# A minibinder against the SecDF P1 head subdomain

This site asks a binder to cover exposed hydrophobic side chains while also satisfying the charged groups and backbone atoms scattered among them. The target is a *Pontibacter* protein containing a SecDF P1 head subdomain, and the binder is a helical chain of 66 residues. All structures and outcomes here come from computation, and none has been measured.

Target sequence: MKSVLTIVLFLLSYSETIAQEKLQTGQYLFSETGTAIVRLKGTDEVFSVNPEPVLTIQDFEEAIVGYAQAPKGRSRVLLIKLSPEGQRKFREFTLQNIGKMSGTVISGELYTAIEIMTMVDIQYLEIRMPGTKRSTKQLVNDLNAEIARNNK

Starting design: DFLALFDEFYKLFESGNYKEARKVFDLFAKKVKKLSLEEREKVLEDIFKRFKKYLSDMLYFLPRYR

Modelled complex:
Amino acid sequence: MKSVLTIVLFLLSYSETIAQEKLQTGQYLFSETGTAIVRLKGTDEVFSVNPEPVLTIQDFEEAIVGYAQAPKGRSRVLLIKLSPEGQRKFREFTLQNIGKMSGTVISGELYTAIEIMTMVDIQYLEIRMPGTKRSTKQLVNDLNAEIARNNK
Amino acid sequence: DFLALFDEFYKLFESGNYKEARKVFDLFAKKVKKLSLEEREKVLEDIFKRFKKYLSDMLYFLPRYR
Repeated sequence: MKSVLTIVLFLLSYSETIAQEKLQTGQYLFSETGTAIVRLKGTDEVFSVNPEPVLTIQDFEEAIVGYAQAPKGRSRVLLIKLSPEGQRKFREFTLQNIGKMSGTVISGELYTAIEIMTMVDIQYLEIRMPGTKRSTKQLVNDLNAEIARNNK
Repeated sequence: DFLALFDEFYKLFESGNYKEARKVFDLFAKKVKKLSLEEREKVLEDIFKRFKKYLSDMLYFLPRYR
């Protein structure tokens, strides 16, 4: 009896949270108990994420268009330069969360969904960009404007 | 050893044997999480240095076989 009522109340609450506020730009841990729900951009995949970011916009120094090697040639990527503290945070985060998933949110949209396979000690986050060169450049420009607003 | 197990995972992944690669990685991750944090860091730093140029593809692809 209480289980059915609980399910109905949850569904009604979920309907009200369809217009939930967007997650801030940052890096997030995926979690079965995460209260934020996001969809991976360009797909139907939906994930529960911990709404407390691991990295915030203050950990990002710069965004640029880049290219990474892929099995079938070069792949366009968004490169996000981490501050020294951001790099330290990300290294520690990956060390402690092997086998879990993580993703990057930019202006409320989830751009990556990766599995943490090892400790990762990198200066640049690497985000695959499935869209056009123009849309990648626009995202870079928008992210750099956000970085500038939040870092002075 | 942890490097050998991760290398086995990599070879299976590179050959397209993704279901078996998934199984080997799950075993690797399980064993790694049992290490003390100090030992885990040493093992994973060595793995990161050896495999960092290949990680990009594996990070995006492996979740499809969870």

Each mutant is made from the best design so far, called the working design, and compared with it. Mutations are always in the binder, and residues numbered above 66 belong to the target.

## The Leu95 helix and the Glu126 strand

One would expect the Lys33→Phe/Met58→Ile mutant to bind much more weakly than the starting design. In helix 2, Phe33 rests against target Ile98, which lysine only grazed, while Ile58 in helix 3 keeps the contact with Met117. Elsewhere, binder Arg40 loses its hydrogen bond to the Leu95 backbone, Phe48 leaves Thr118, and Tyr60 leaves Thr112. The added hydrophobic contact seems not to offset these losses, which cannot be assigned to either mutation.

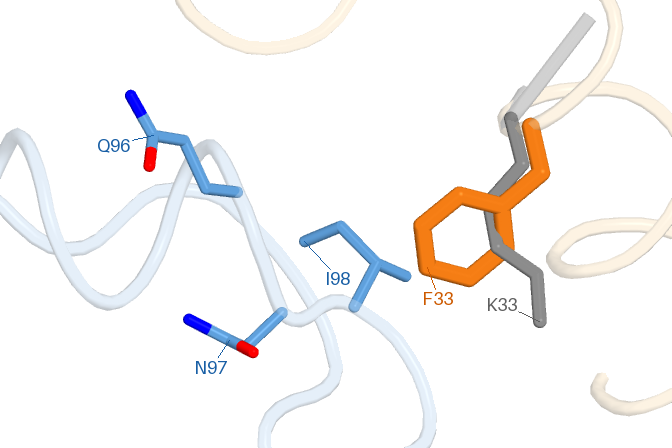
Lys33→Phe beside target Gln96, Asn97 and Ile98, with the old side chain gray, the new one orange and target residues blue. The close-ups each come from a single predicted structure, whose polar contacts are dashed; the text goes by what most predictions agree on, which may be fewer bonds.

Per the model, Arg40→Trp probably lowers affinity sharply. Arg40, in helix 3, lies against target Leu95 and hydrogen-bonds to its backbone. The mutant cannot be placed reliably on the target, perhaps because a rigid indole cannot follow the path of the flexible arginine.

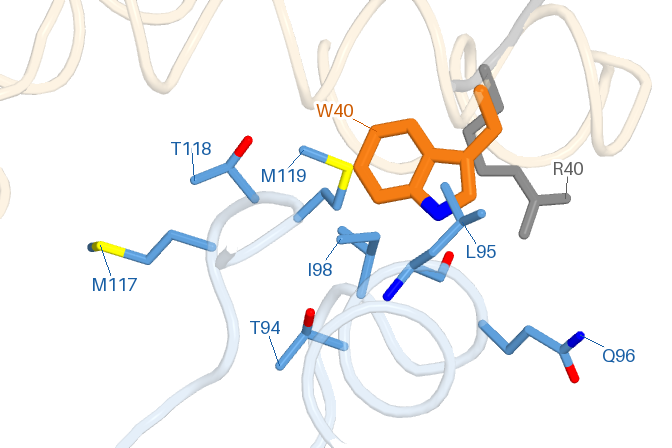
Arg40→Trp, laid onto the earlier design's pose, near target Leu95, Ile98 and Met119.

In the presence of Leu59→Arg, predicted binding appears enhanced. This helix 3 position keeps its contacts with target Ile114 and Met117 and its main-chain hydrogen bond with Glu115. Arginine adds a salt bridge to Glu126 and a hydrogen bond to that residue's backbone. Its aliphatic stem probably stands in for leucine while its charged tip reaches a new partner. This mutant becomes the working design.

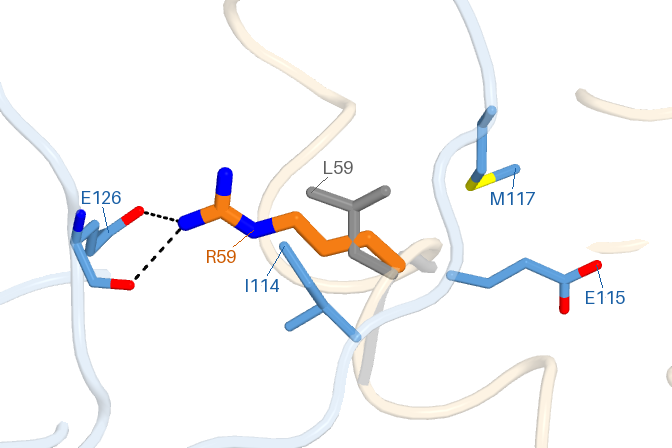
Leu59→Arg with target Ile114, Glu115, Met117 and Glu126.

Upon Glu41→Tyr, the modelled complex forms far less readily. Glu41, in helix 3, lies against target Arg91 and Leu95 and forms a salt bridge with the arginine. Tyrosine touches Leu95 and Met119 but gives up Arg91. The binder moves, and although its Arg59 lies closer against Glu126, Leu44 parts from Thr118 and Phe25 from Glu115. The charge pair may help hold the helix in position.

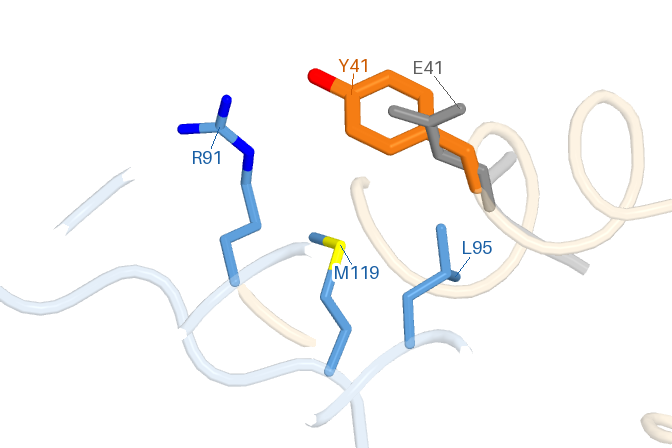
Glu41→Tyr with target Arg91, Leu95 and Met119.

## The Thr118–Ile122 loop and the neighbouring helix

With Phe48→Arg in place, predicted binding falls steeply. From helix 3, Phe48 covers target Thr118, Val120, Asp121 and Ile122. The mutant has no dependable binding geometry, which suggests that a possible charge pair with Asp121 is a poor substitute for the ring.

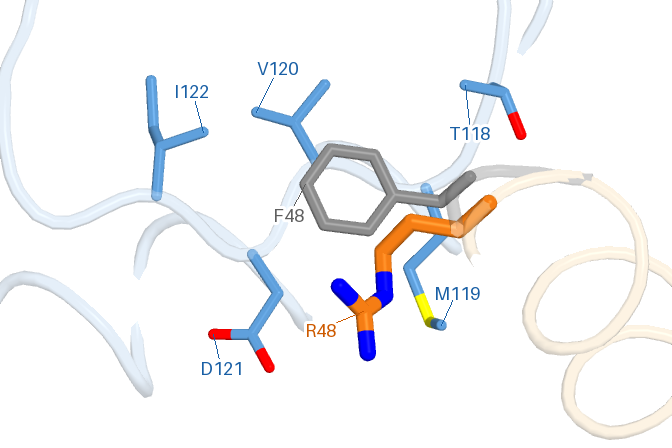
Phe48→Arg beside the target loop from Thr118 to Ile122.

One would expect the Phe48→Ile mutant to bind much more weakly than the working design as well. Isoleucine is hydrophobic, yet the model again finds no convincing placement. A short, branched side chain probably cannot span the loop as the broad phenyl ring does.

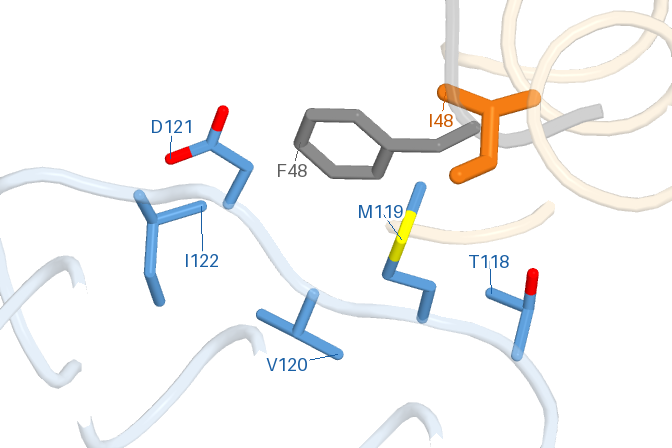
Phe48→Ile beside the target loop from Thr118 to Ile122.

Per the model, Lys33→Asn/Leu37→Tyr probably boosts affinity. Both original side chains only skim the target. Asn33 now hydrogen-bonds to the backbone of target Ile98, and Tyr37, in helix 3, lies against Glu92 and Leu95 and hydrogen-bonds to Glu92. Binder Phe48 also picks up Met119. Both new residues seem to turn marginal contacts into specific ones, though their contributions cannot be separated. The pair joins Arg59 in the working design.

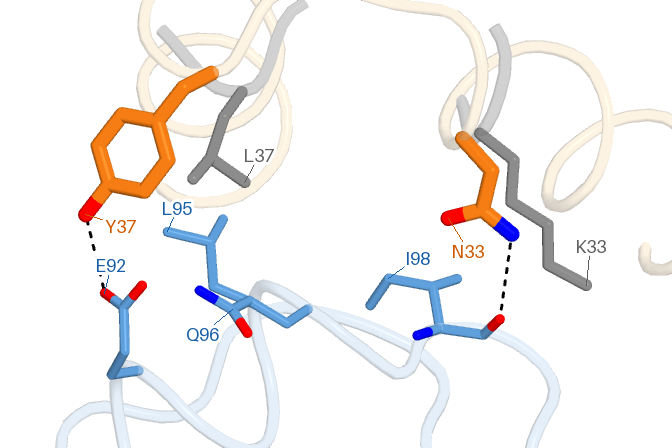
Lys33→Asn/Leu37→Tyr with target Glu92, Leu95, Gln96 and Ile98.

In the presence of Glu41→Met/Phe48→Ile, computed binding appears greatly diminished. Met41 touches target Arg91, Leu95 and Met119 but cannot form the salt bridge. Ile48 keeps only Met119, releasing Val120, Asp121 and Ile122. Binder Ala29 gains Ile98, but Glu45 leaves Met119, and Arg59 and Tyr60 lose hydrogen bonds to the target backbone. Ile48 was already very costly alone, so the effect of Met41 is uncertain.

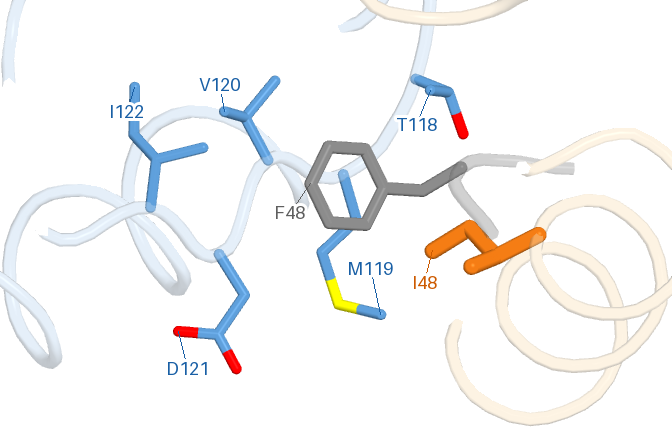
Phe48→Ile in the double mutant, with target Thr118 to Ile122.

Upon Phe48→Arg/Pro63→Lys, the complex is predicted to form far less readily. Arg48 reaches target Met119 and Asp121 but leaves the hydrophobic Val120 and Ile122 behind. Late in helix 3, Lys63 trades proline's contacts with Met101 and Glu115 for one with Ala113. The earlier result for Arg48 could account for the decline, leaving the role of Lys63 open.

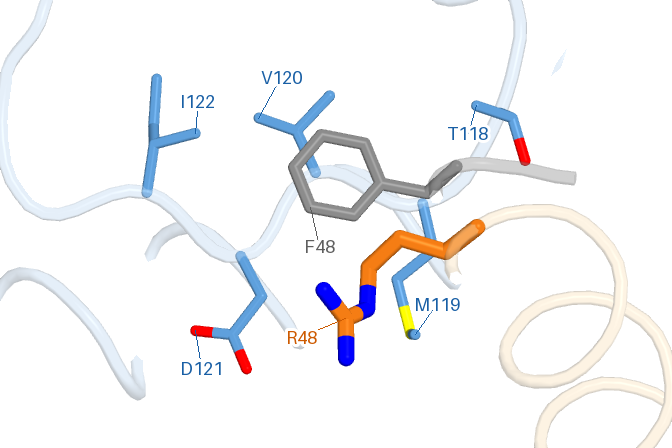
Phe48→Arg in the double mutant, with target Thr118 to Ile122.

With Lys52→Phe in place, predicted binding stays about level. Lys52, in helix 3, has no consistent partner, whereas phenylalanine settles against target Val120 and Ile122. Binder Val32 gains Ile98, but Arg59 loses its hydrogen bond to the Glu126 backbone. These changes may cancel, or a further ring may add little where Phe48 already covers the loop. The working design keeps Lys52.

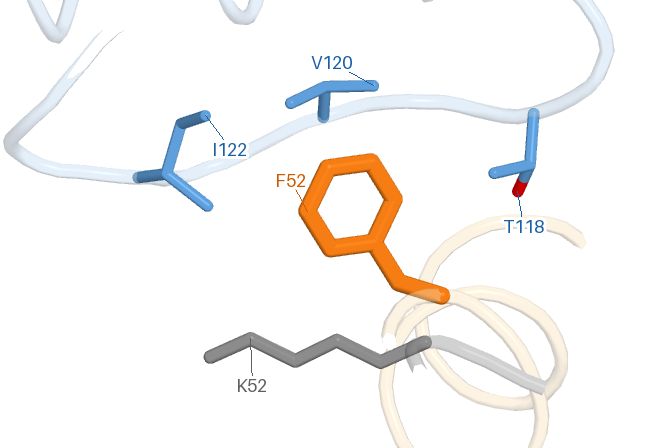
Lys52→Phe with target Thr118, Val120 and Ile122.

## Around Glu115 and the flanks of the site

One would expect the Leu55→Val/Arg66→Gln mutant to bind far more weakly than the working design. Leu55, in helix 3, rests on target Thr118, while valine only brushes Val120. The C-terminal Arg66 forms a salt bridge with Glu115, lies against Met101 and hydrogen-bonds to the Gly99 backbone, and glutamine sustains none of this. The binder is displaced, with Phe25 and the Arg59 main chain losing Glu115 and Met58 losing Met117. Either mutation could contribute.

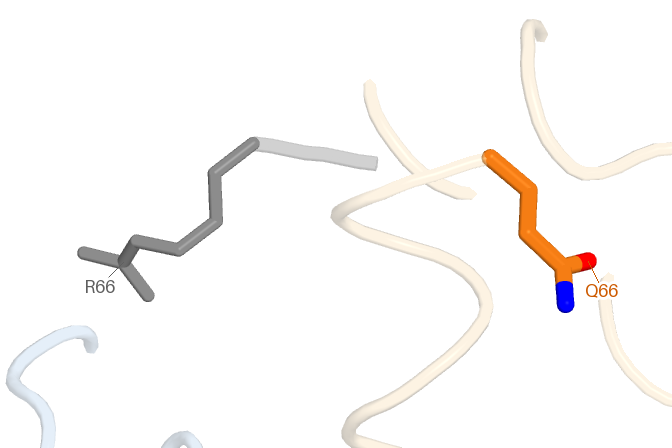
Arg66→Gln, with the old binder laid onto the new pose and no target residue near enough to draw.

Per the model, Arg22→Asn probably reduces affinity substantially. Arg22, in helix 2, also forms a salt bridge with target Glu115, and the mutant yields no trustworthy complex. Shorter, neutral asparagine cannot make that bridge, and it may leave repulsion between Glu115 and the nearby binder Asp26 less well offset.

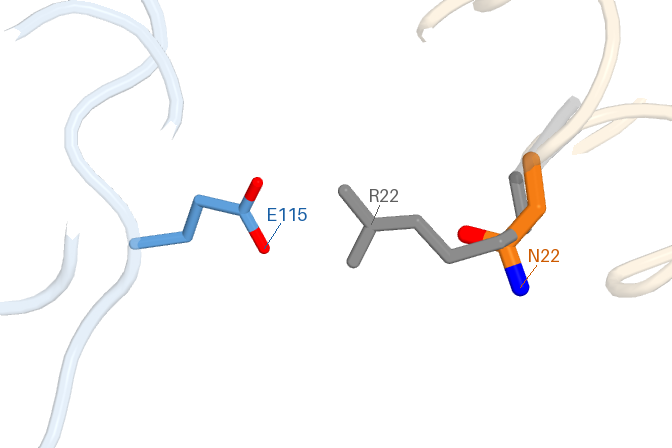
Arg22→Asn, laid onto the earlier design's pose, with target Glu115.

In the presence of Ala29→Lys/Tyr60→Ser, predicted binding appears much diminished. Ala29, in helix 2, sits just within reach of target Ile98 and Gly99. Tyr60, in helix 3, lies against Thr112, Ile114 and Arg128 and hydrogen-bonds to the backbone of Glu126 and Arg128. The mutant's placement is uncertain. Serine is probably too small for that role, and lysine may crowd the interface, but the two effects are not separable.

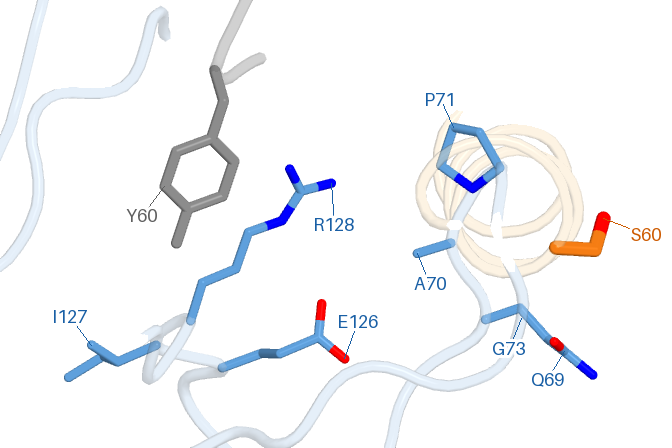
Tyr60→Ser, laid onto the earlier design's pose, near target Pro71, Glu126, Ile127 and Arg128.

Upon Leu44→Ala, the modelled complex forms about as readily as before. Leu44, in helix 3, touches target Ile98 and Met119. Alanine retains Met119 and shows a backbone hydrogen bond to Thr118, while binder Val32 meets Ile98 and Leu55 meets Met117. These contacts may compensate for the smaller side chain. The working design retains Leu44.

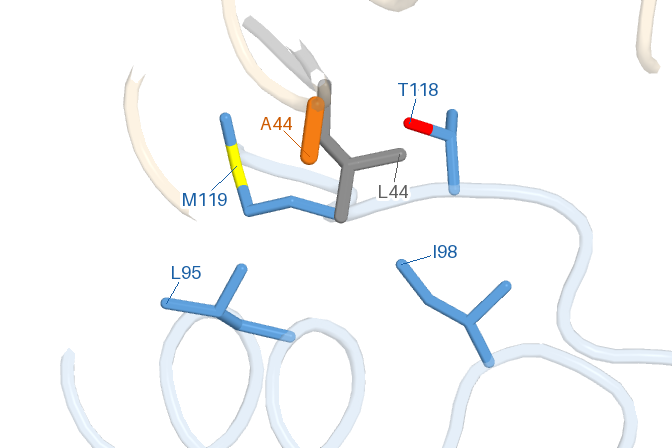
Leu44→Ala with target Leu95, Ile98, Thr118 and Met119.

With Arg66→Tyr in place, computed binding falls sharply. Like glutamine, tyrosine keeps no lasting hold on target Gly99, Met101 or Glu115. The binder repositions, losing the salt bridge from its Asp57 to Arg128, the Met58 contact with Met117 and the Arg59 main-chain bond to Glu115. This single mutation suggests that the terminal arginine anchors its end of the interface.

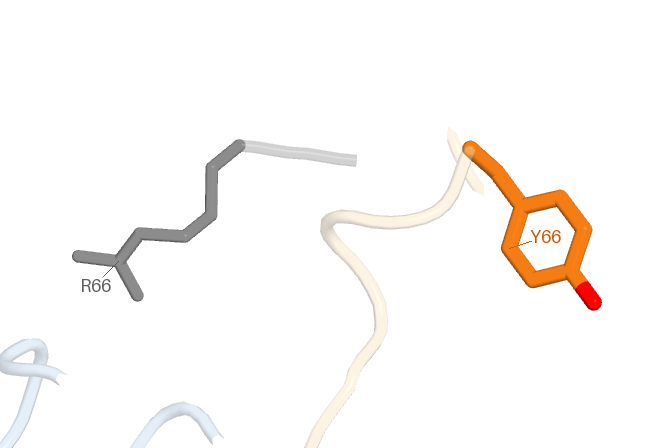
Arg66→Tyr, with the old binder laid onto the new pose and no target residue near enough to draw.

One would expect the Glu41→Arg/Ser56→Lys mutant to bind much less tightly than the working design. Arg41 keeps target Leu95 but replaces the salt bridge to Arg91 with a like charge. In helix 3, Lys56 scarcely reaches Glu126, to which serine was hydrogen-bonded. The binder sits differently, with Phe25 losing Glu115, Phe48 losing Ile122 and Asp57 losing its bridge to Arg128. Charge reversal is a plausible cause, though Lys56 may share responsibility.

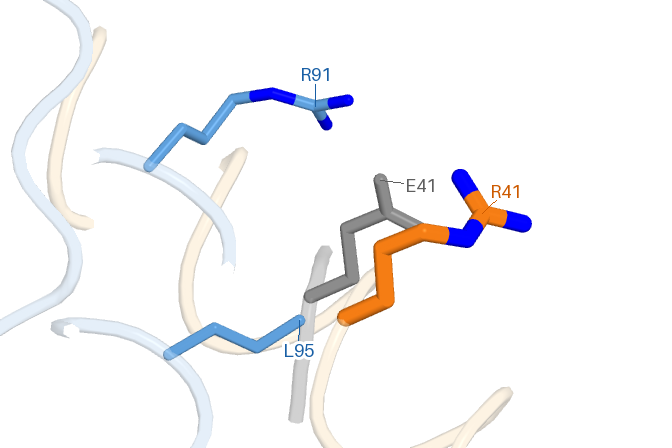
Glu41→Arg with target Arg91 and Leu95.

## The complete interface

The best design carries Lys33→Asn/Leu37→Tyr/Leu59→Arg. Its interface is modelled with confidence, and it is predicted to bind far better than the starting design.

Final design: DFLALFDEFYKLFESGNYKEARKVFDLFAKKVNKLSYEEREKVLEDIFKRFKKYLSDMRYFLPRYR

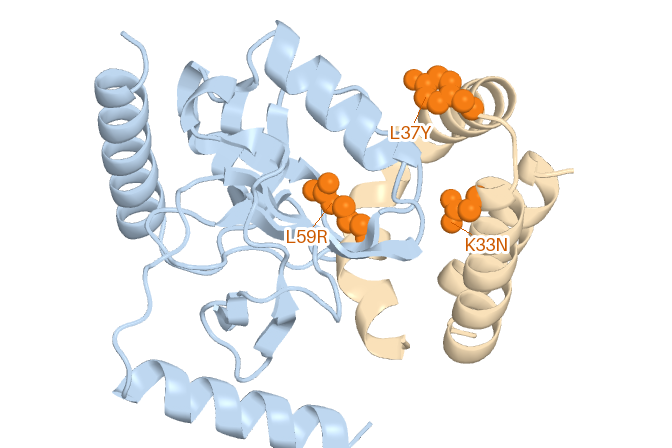
The final complex, with the target pale blue, the binder pale orange and the side chains that differ from the start as orange spheres.

## What this target wants

The predictions favor a broad aromatic ring at binder position 48, over the target's Met119–Ile122 loop, and matched charges around it. Arg22 and Arg66 pair with target Glu115, Arg59 with Glu126, and Glu41 with Arg91. Along the target's Glu92–Ile98 stretch, they favor keeping Arg40 and adding the hydrogen-bonding pair Asn33 and Tyr37. Tyr60 also looks worth keeping against the Glu126–Arg128 strand, although it is changed only in combination.

Positions 44 and 52 appear more tolerant, accepting alanine and phenylalanine respectively with no clear predicted gain or loss. The changes to avoid are removing a charge partner of Glu115 or Arg91, putting isoleucine or arginine at position 48, and placing tryptophan at position 40. Extra hydrophobic contact alone brings no evident benefit in these models, which prefer side chains that keep the existing packing and add a hydrogen bond or salt bridge.